# A Nanobody on a Dynein Light Chain: A Study in Side-Chain Fit

The target is a dynein light chain from Spirotrichea, possibly one domain of a longer protein. The binder is a nanobody, a single antibody domain that makes contact largely through three loops.

Target: MSSSDEEVKEIPLPKNRIRFSDMPKHFQDKAIRLIESASQKHKLDKDLATDIKLTLDKDPILADECGGWHVIVGKSFASAITYQTKAVLFFDLLEGTNKTFLIFKTQ
Starting binder: QVQLQESGGGLVQAGGSLRLSCVASGRTSSNFIMVWFRQAPGKERKFVAAISKEYITYAESVKGRFTISRDNAKNTVHLQMNSLKPEDTAVYYCHSDDLDILGQYWGKGTQVTVSS

In silico complex, binder last:
Amino acid sequence: MSSSDEEVKEIPLPKNRIRFSDMPKHFQDKAIRLIESASQKHKLDKDLATDIKLTLDKDPILADECGGWHVIVGKSFASAITYQTKAVLFFDLLEGTNKTFLIFKTQ
Amino acid sequence: QVQLQESGGGLVQAGGSLRLSCVASGRTSSNFIMVWFRQAPGKERKFVAAISKEYITYAESVKGRFTISRDNAKNTVHLQMNSLKPEDTAVYYCHSDDLDILGQYWGKGTQVTVSS
């Protein structure tokens, strides 16, 4: 099969399971793609969380000018947080090492 | 590849109106969002408004004064700006984010100047 100039090549969303999200669909999907990409680069959860935060804080759509994302990465954790509306995503990435992610903004 | 072209900027008196347009050309998927940003002199770029198939979102500073709309037949997004204030003076940029092809595209910007 070959590509044609008229055909759009789509890249599938990484396999995931949403636990909770109030983000608009486009923003949610973009965060998941960025998180999957970061997950391929880091062995330590601390480094992964740092890379995710820096990446989210620089993205034209997901960022604000002062940053504002908080990132938790792990395999098993609970949380009780207050967060900015339309700015929370709690999900499992079902590729690679199957980690769970919580990202959110405050203020 | 997608190309974005803004138009409709200019000089207008406070209280006046302008209508910006952003024409997208090239191939896109169905899973994309169009966004207006603006950058005032000496300031960082700020979100203004976004439109997708599922939602429209505005920055708080422009709610009730600006309206974003989309003409799917012409692949064009508009930003109707009413009750303009000097604080709205900026270069306005059109931005497209297409998740299905992982494409992010920026226009070159159009200047809006609001005089008092």

All structures and effects on binding described here were computed from models, and none has been tested in the laboratory. Residues are numbered sequentially along each chain, not by an antibody scheme.

## The site and the starting contacts

The target offered a helix carrying Lys25, His26, Phe27, Asp29, Lys30 and Arg33, flanked by loops with Glu10, Ile11, Pro24, Asp59, Pro60 and Ile61. In the starting model, binder Arg27 in the first loop reached the acidic segment around target Glu6, and Ile33 lay against His26 and Phe27. Tyr55 in the second loop met Pro24. In the third loop, Asp97 paired with Lys30, Leu99 lay along the helix and Leu102 met Ile11 and Arg33. Framework residues Phe37 and Trp106 rested on Pro60.

## First and second loops: positions 31 and 54

The first variant was Asn31Arg/Glu54Asp. Asn31, in the first loop, had only grazed target His26, and Glu54, in the second, had grazed Lys25. Applied to the starting design, the pair was predicted to favor binding strongly, and it was carried forward. Arg31 now lay against target Glu10 and its side chain hydrogen-bonded to the backbone of Ile11, though it also sat near the like-charged Arg33. Asp54 had no steady contact. Attraction between Arg31 and Glu10 may have helped, but the gain belongs to the pair.

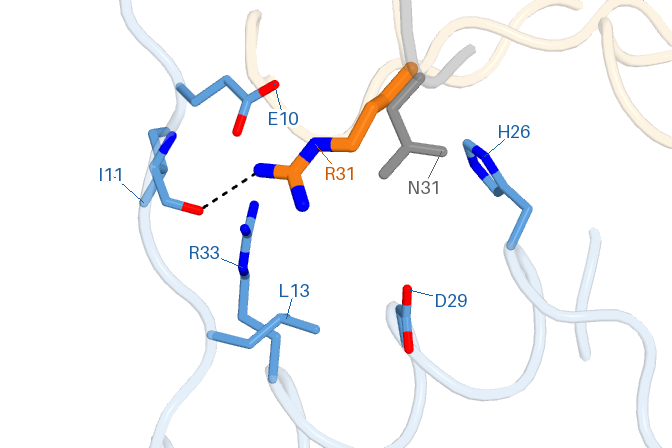
Asn31Arg, with the old side chain in gray, the new one in orange and target residues, including Glu10, Ile11 and Arg33, in blue. The close-ups each come from a single predicted structure, whose polar contacts are dashed; the text follows the consensus of the predictions, so the two can differ.

## First and third loops: Val8 and the helix

Ser29Tyr/Leu99Asn came next. Ser29 had packed against target Val8; Leu99 had lain on His26 and Lys30, with its backbone hydrogen-bonded to Arg33. Following these mutations, predicted binding was greatly reduced, and the variant was dropped. Tyr29 found no steady partner, and Arg31 lost its bond to Ile11. Asn99 kept Leu99's contacts and added a side-chain bond to the backbone of His26. The larger Tyr29 may have fitted poorly where serine had packed.

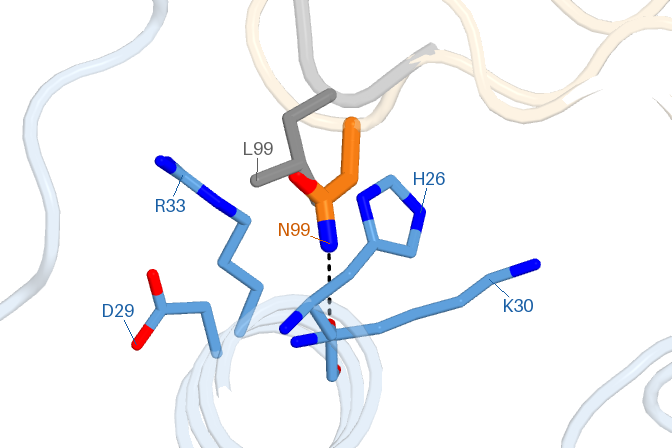
Leu99Asn beside target residues His26, Asp29, Lys30 and Arg33.

Ser29Phe/Ile101Trp changed two residues that both packed on target Val8. It likely made a much looser binder than the best design so far, by the model's estimate, and was not kept. The model gave no dependable placement for either new side chain, so their contacts cannot be read. Both are bulky aromatics, and crowding around Val8 is a plausible cause.

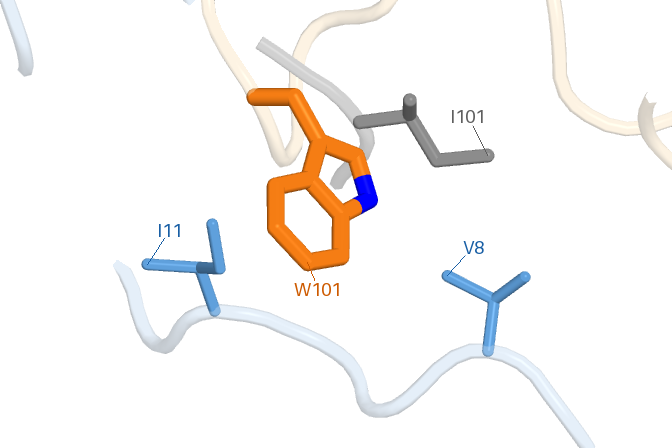
Ile101Trp near target residues Val8 and Ile11, with the variant laid onto the earlier design's pose.

Leu99Tyr/Asp100Pro altered neighbors in the third loop. Leu99 still held His26, Lys30 and the backbone bond to Arg33; Asp100 packed on Glu10 despite their like charges and hydrogen-bonded through its side chain to the backbone of Ile11. Introducing the pair was predicted to give much looser binding, so the earlier design stood. No reliable arrangement emerged for the new residues. Proline's rigid ring or the larger tyrosine may have disturbed the loop.

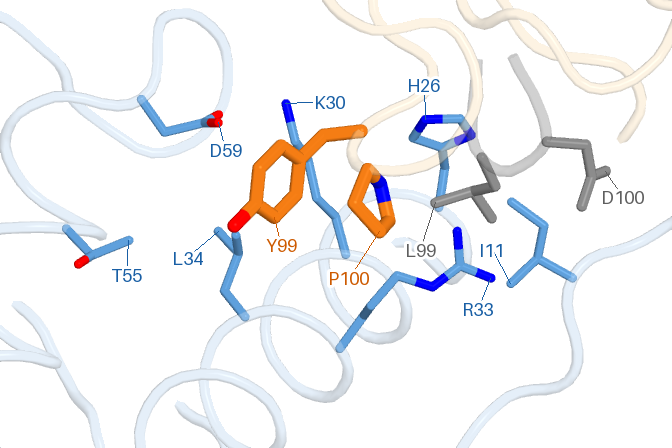
Leu99Tyr/Asp100Pro near target residues Ile11, His26, Lys30 and Arg33, with the variant laid onto the earlier design's pose.

## The first loop beside the acidic segment

Arg27Leu/Phe32Tyr replaced an arginine whose side chain hydrogen-bonded to the backbone of target Glu6, and a phenylalanine that only grazed His26. With both applied, binding was presumably much reduced, and the variant was set aside. Leu27 had no steady contact, Tyr32 grazed His26 as before, and Ser29 lost Val8. Leucine cannot replace arginine's hydrogen bond, which may explain part of the loss.

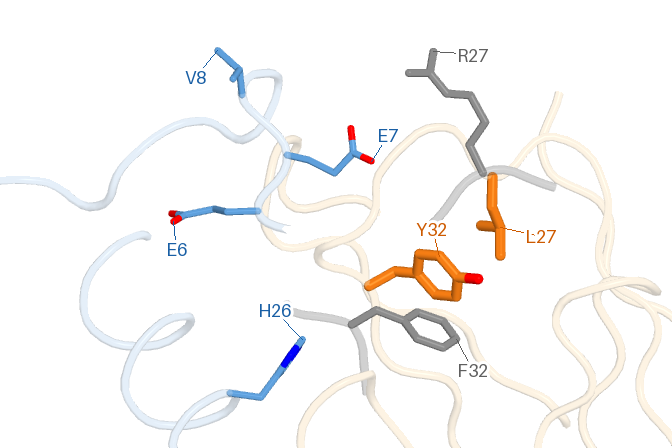
Arg27Leu/Phe32Tyr beside target residues Glu6, Glu7, Val8 and His26.

Thr28Gln/Ser29Lys tested the next two positions; Thr28 had brushed target Val8 and Ser29 had packed on it. Applied to the best design so far, the pair was predicted to disfavor binding strongly, and it was rejected. The modeled positions of the new side chains were too uncertain to interpret. Both are longer than the originals, so poor fit may again be involved.

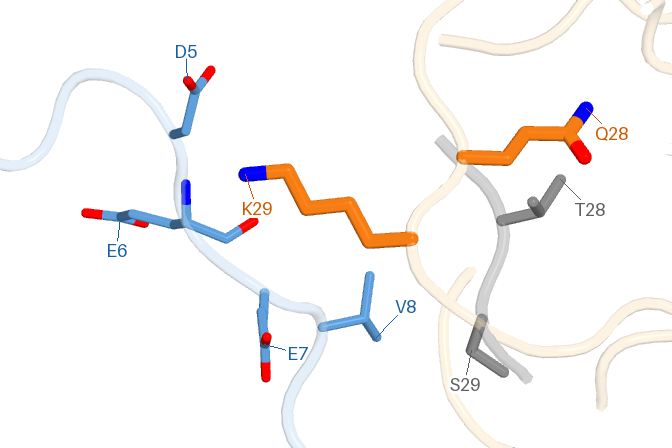
Thr28Gln/Ser29Lys near target residues Asp5, Glu6, Glu7 and Val8, with the variant laid onto the earlier design's pose.

Ser30Asn was a single mutation at a residue that lightly touched target Glu10. Following it, predicted binding was greatly reduced, and Ser30 was retained. Asn30 kept no steady contact. Asparagine is larger and may fit less well, but losing so light a touch does not account for so large an effect.

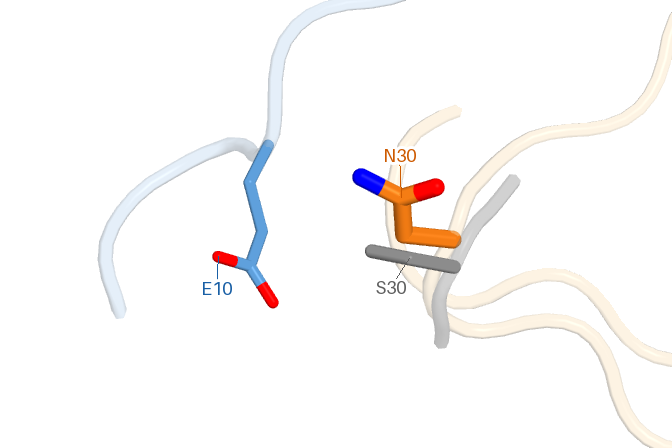
Ser30Asn beside target residue Glu10.

Arg31His/Gln104Tyr joined the first loop to the third. Arg31 had packed on Glu10 and bonded to the backbone of Ile11, near like-charged Arg33; Gln104 had packed on Pro60. The pair likely made a much looser binder, according to the prediction, and did not advance. Neither new side chain was placed with confidence. The bulkier Tyr104 may have been crowded near Pro60, though the two effects cannot be separated.

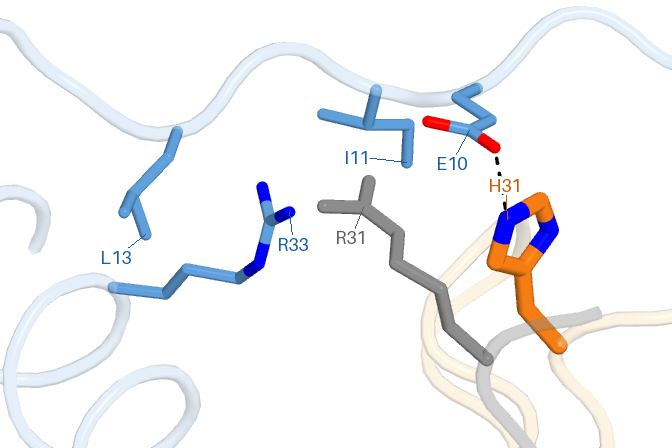
Arg31His near target residues Glu10, Ile11, Leu13 and Arg33.

In Thr28Glu/Leu102Phe, Thr28 had brushed target Val8 and Leu102 had packed on Ile11. Introducing both was predicted to give much looser binding, and the best design so far was unchanged. The model could not fix either new residue. Glu28 would bring negative charge toward an already acidic segment, but neutral Gln28 had also appeared in a losing pair, so charge alone may not be the cause.

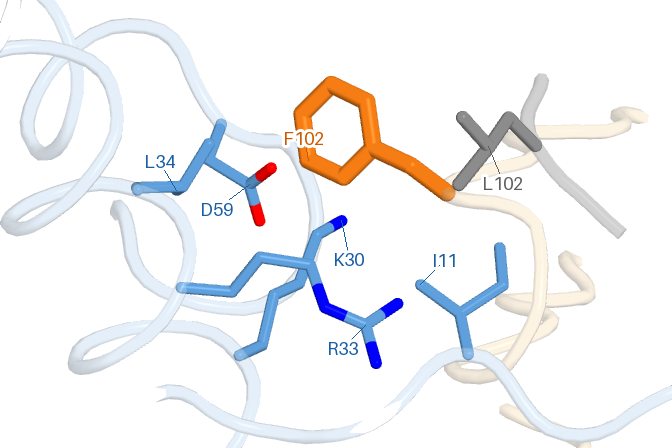
Leu102Phe near target residues Ile11, Lys30, Arg33 and Leu34, with the variant laid onto the earlier design's pose.

## The second loop over Pro24 and His26

Tyr55Glu replaced an aromatic residue that packed on target Pro24, His26 and Phe27. With this single mutation applied, binding was presumably enhanced, a plain gain, and Glu55 was carried forward. It packed on Pro24, Lys25 and His26, and its side chain hydrogen-bonded to the backbone of Lys25 and His26. Elsewhere, binder Lys46 formed a salt bridge with Glu65, while Ile33 lost Phe27. The acidic group probably suited this polar, partly basic patch better than an aromatic ring.

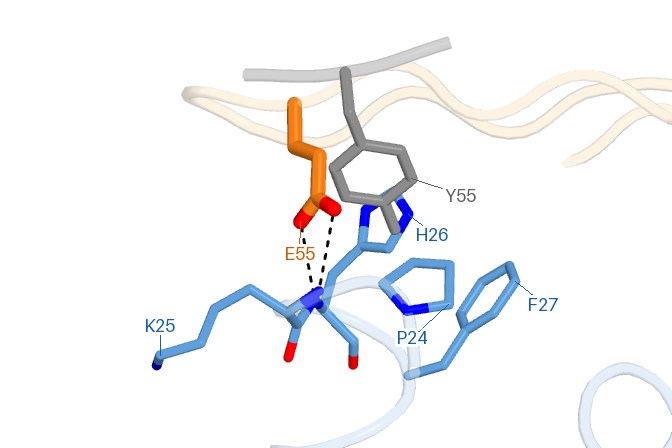
Tyr55Glu beside target residues Pro24, Lys25, His26 and Phe27.

## The third loop beside Arg33

Asp100Gly/Leu102Phe returned to the third loop. Asp100 now packed on Glu10, bonded to the backbone of Ile11 and formed a salt bridge with target Arg33; Leu102 lay on Arg33 and Leu34. Applied to the best design so far, the pair was predicted to be roughly binding-neutral and was not adopted. Neither new residue had a steady contact, and Leu99 lost Lys30 and its backbone bond to Arg33. The contacts do not explain why so much could go at so little predicted cost.

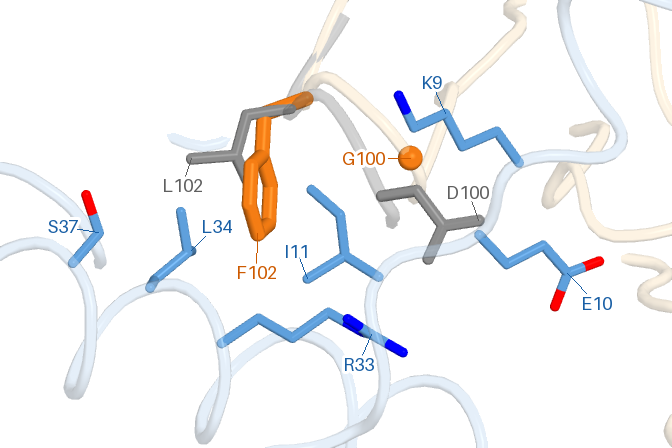
Asp100Gly/Leu102Phe beside target residues Glu10, Ile11, Arg33 and Leu34.

## The second loop and its neighbors

Ile56Leu exchanged one greasy side chain for another of equal size, at a position that only grazed target His26. Following the mutation, predicted binding was essentially unaltered, and Ile56 stayed. Leu56 made the same light touch, as might be expected of so conservative a change.

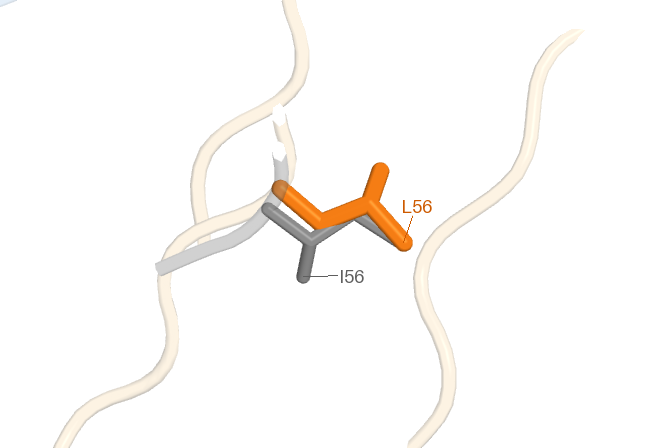
Ile56Leu, with no target residue close enough to be drawn.

Ser52His/Glu55Met changed two partners of the helix. Ser52 hydrogen-bonded to target His26 and packed on it; Glu55 held Pro24, Lys25 and His26. Together the mutations likely made a much looser binder, in the model's estimate, and were discarded. No trustworthy placement was available for either. Methionine cannot reproduce glutamate's side-chain hydrogen bonds, a probable part of the loss.

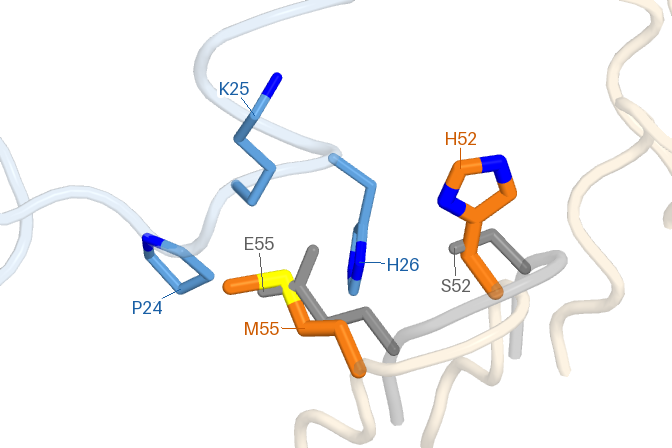
Ser52His/Glu55Met beside target residues Pro24, Lys25 and His26.

Glu55Phe/Leu99Asn replaced the same glutamate along with Leu99, which packed on Lys30 and hydrogen-bonded through its backbone to Arg33. Introducing the pair was predicted to give much looser binding, so Glu55 and Leu99 remained. The whole binder shifted: Phe55 packed only on Phe27, and Asn99 moved to His26, its side chain bonding to the backbone there. Arg31 lost Glu10, and Lys46 lost Glu65. Phenylalanine, too, lacks glutamate's hydrogen bonds.

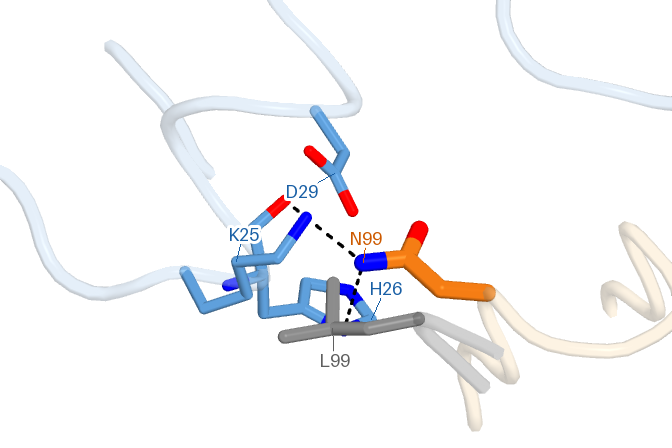
Leu99Asn near target residues Lys25, His26 and Asp29, with the old binder laid onto the new pose.

## The first loop at positions 31 and 32

Arg31Asn/Phe32Thr restored the original residue at position 31 and altered its neighbor. Arg31 had packed on Glu10 and formed a salt bridge with it; Phe32 had no steady contact. With both applied, binding was presumably enhanced, again plainly, and the pair was carried forward. Asn31 only grazed Glu10, Ile11 and Arg33, and Thr32 touched nothing steadily. The contacts do not explain the gain, which cannot be assigned to either mutation.

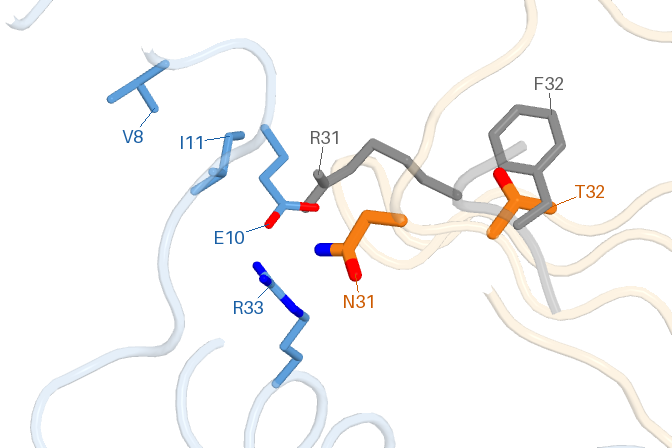
Arg31Asn/Phe32Thr near target residues Val8, Glu10, Ile11 and Arg33.

## Second and third loops together

Ala50Ser/Leu102Phe paired a residue packed on target Phe27 with one packed on Leu34. Applied to the best design so far, it was predicted to disfavor binding, a plain loss, and was not kept. Ser50 held Phe27 and gained a hydrogen bond to His26, while Phe102 spread over Arg33, Leu34 and Ser37. Against that, Leu99 lost its backbone bond to Arg33, Thr57 lost Phe27, and Asp54 came near like-charged Asp29. These losses may have outweighed the new contacts.

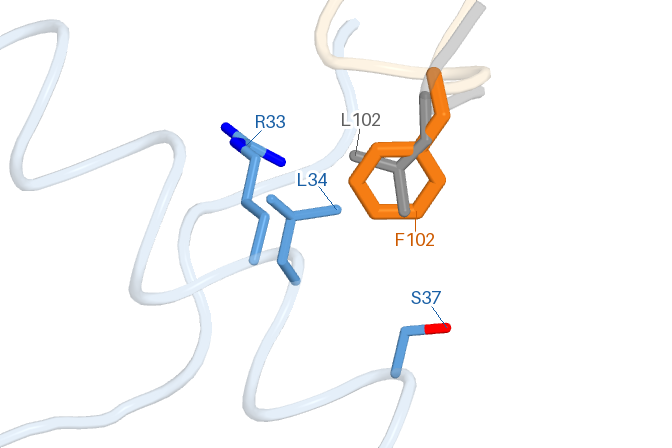
Leu102Phe beside target residues Arg33, Leu34 and Ser37.

## The best design

The best design overall was the one reached with Arg31Asn/Phe32Thr, predicted to bind far better than the start. It differed from the start by Phe32Thr, Glu54Asp and Tyr55Glu, with Asn31 back in place.

Final binder: QVQLQESGGGLVQAGGSLRLSCVASGRTSSNTIMVWFRQAPGKERKFVAAISKDEITYAESVKGRFTISRDNAKNTVHLQMNSLKPEDTAVYYCHSDDLDILGQYWGKGTQVTVSS

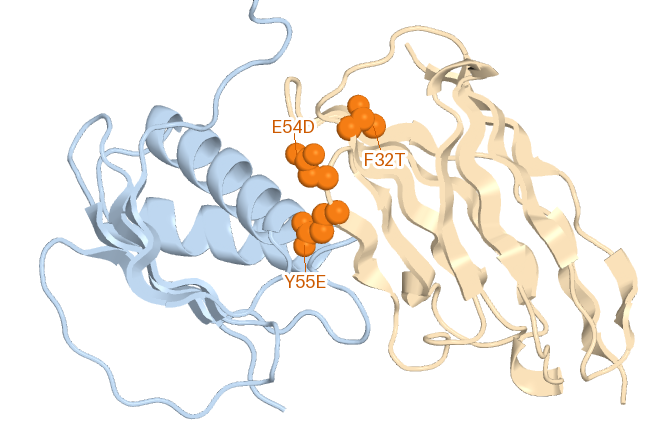
The whole final complex, with the target in pale blue, the binder in pale orange and the side chains that differ from the start as orange spheres.

## What this target wants from a binder

The clearest lesson is at position 55. The predictions favor glutamate, which can pack beside Pro24 and hydrogen-bond to the backbone of Lys25 and His26. Tyrosine was worse in a direct comparison; methionine and phenylalanine appeared only in losing pairs.

Along the helix, the final model relies on Asp97 facing Lys30, Asp100 facing Arg33, and Leu99 packing on Lys30 while its backbone bonds to Arg33. Asparagine and tyrosine at 99 accompanied large predicted losses, always with a second mutation. Asp100 looks useful but not proven essential, since Asp100Gly/Leu102Phe was nearly neutral. Phenylalanine at 102 never brought a gain, though it was never tested alone.

Near the acidic segment, the predictions favor keeping small residues at 28, 29 and 30. Only Ser30Asn tested this singly; the larger replacements at 28 and 29 came in pairs. Arg27 also seems worth keeping, with the same caution. Position 31 is unsettled, because arginine and asparagine each arrived in an improving pair.

Elsewhere, small residues suit positions 50 and 52 beside Phe27 and His26, and Phe37, His95 and Trp106 supply a largely aromatic surface for Pro60, though those three were never varied. Position 56 tolerated a change between similar greasy side chains. What to avoid, on these predictions, is added bulk in the first loop and the loss of Glu55's hydrogen bonds; extra contacts alone did not guarantee a better design.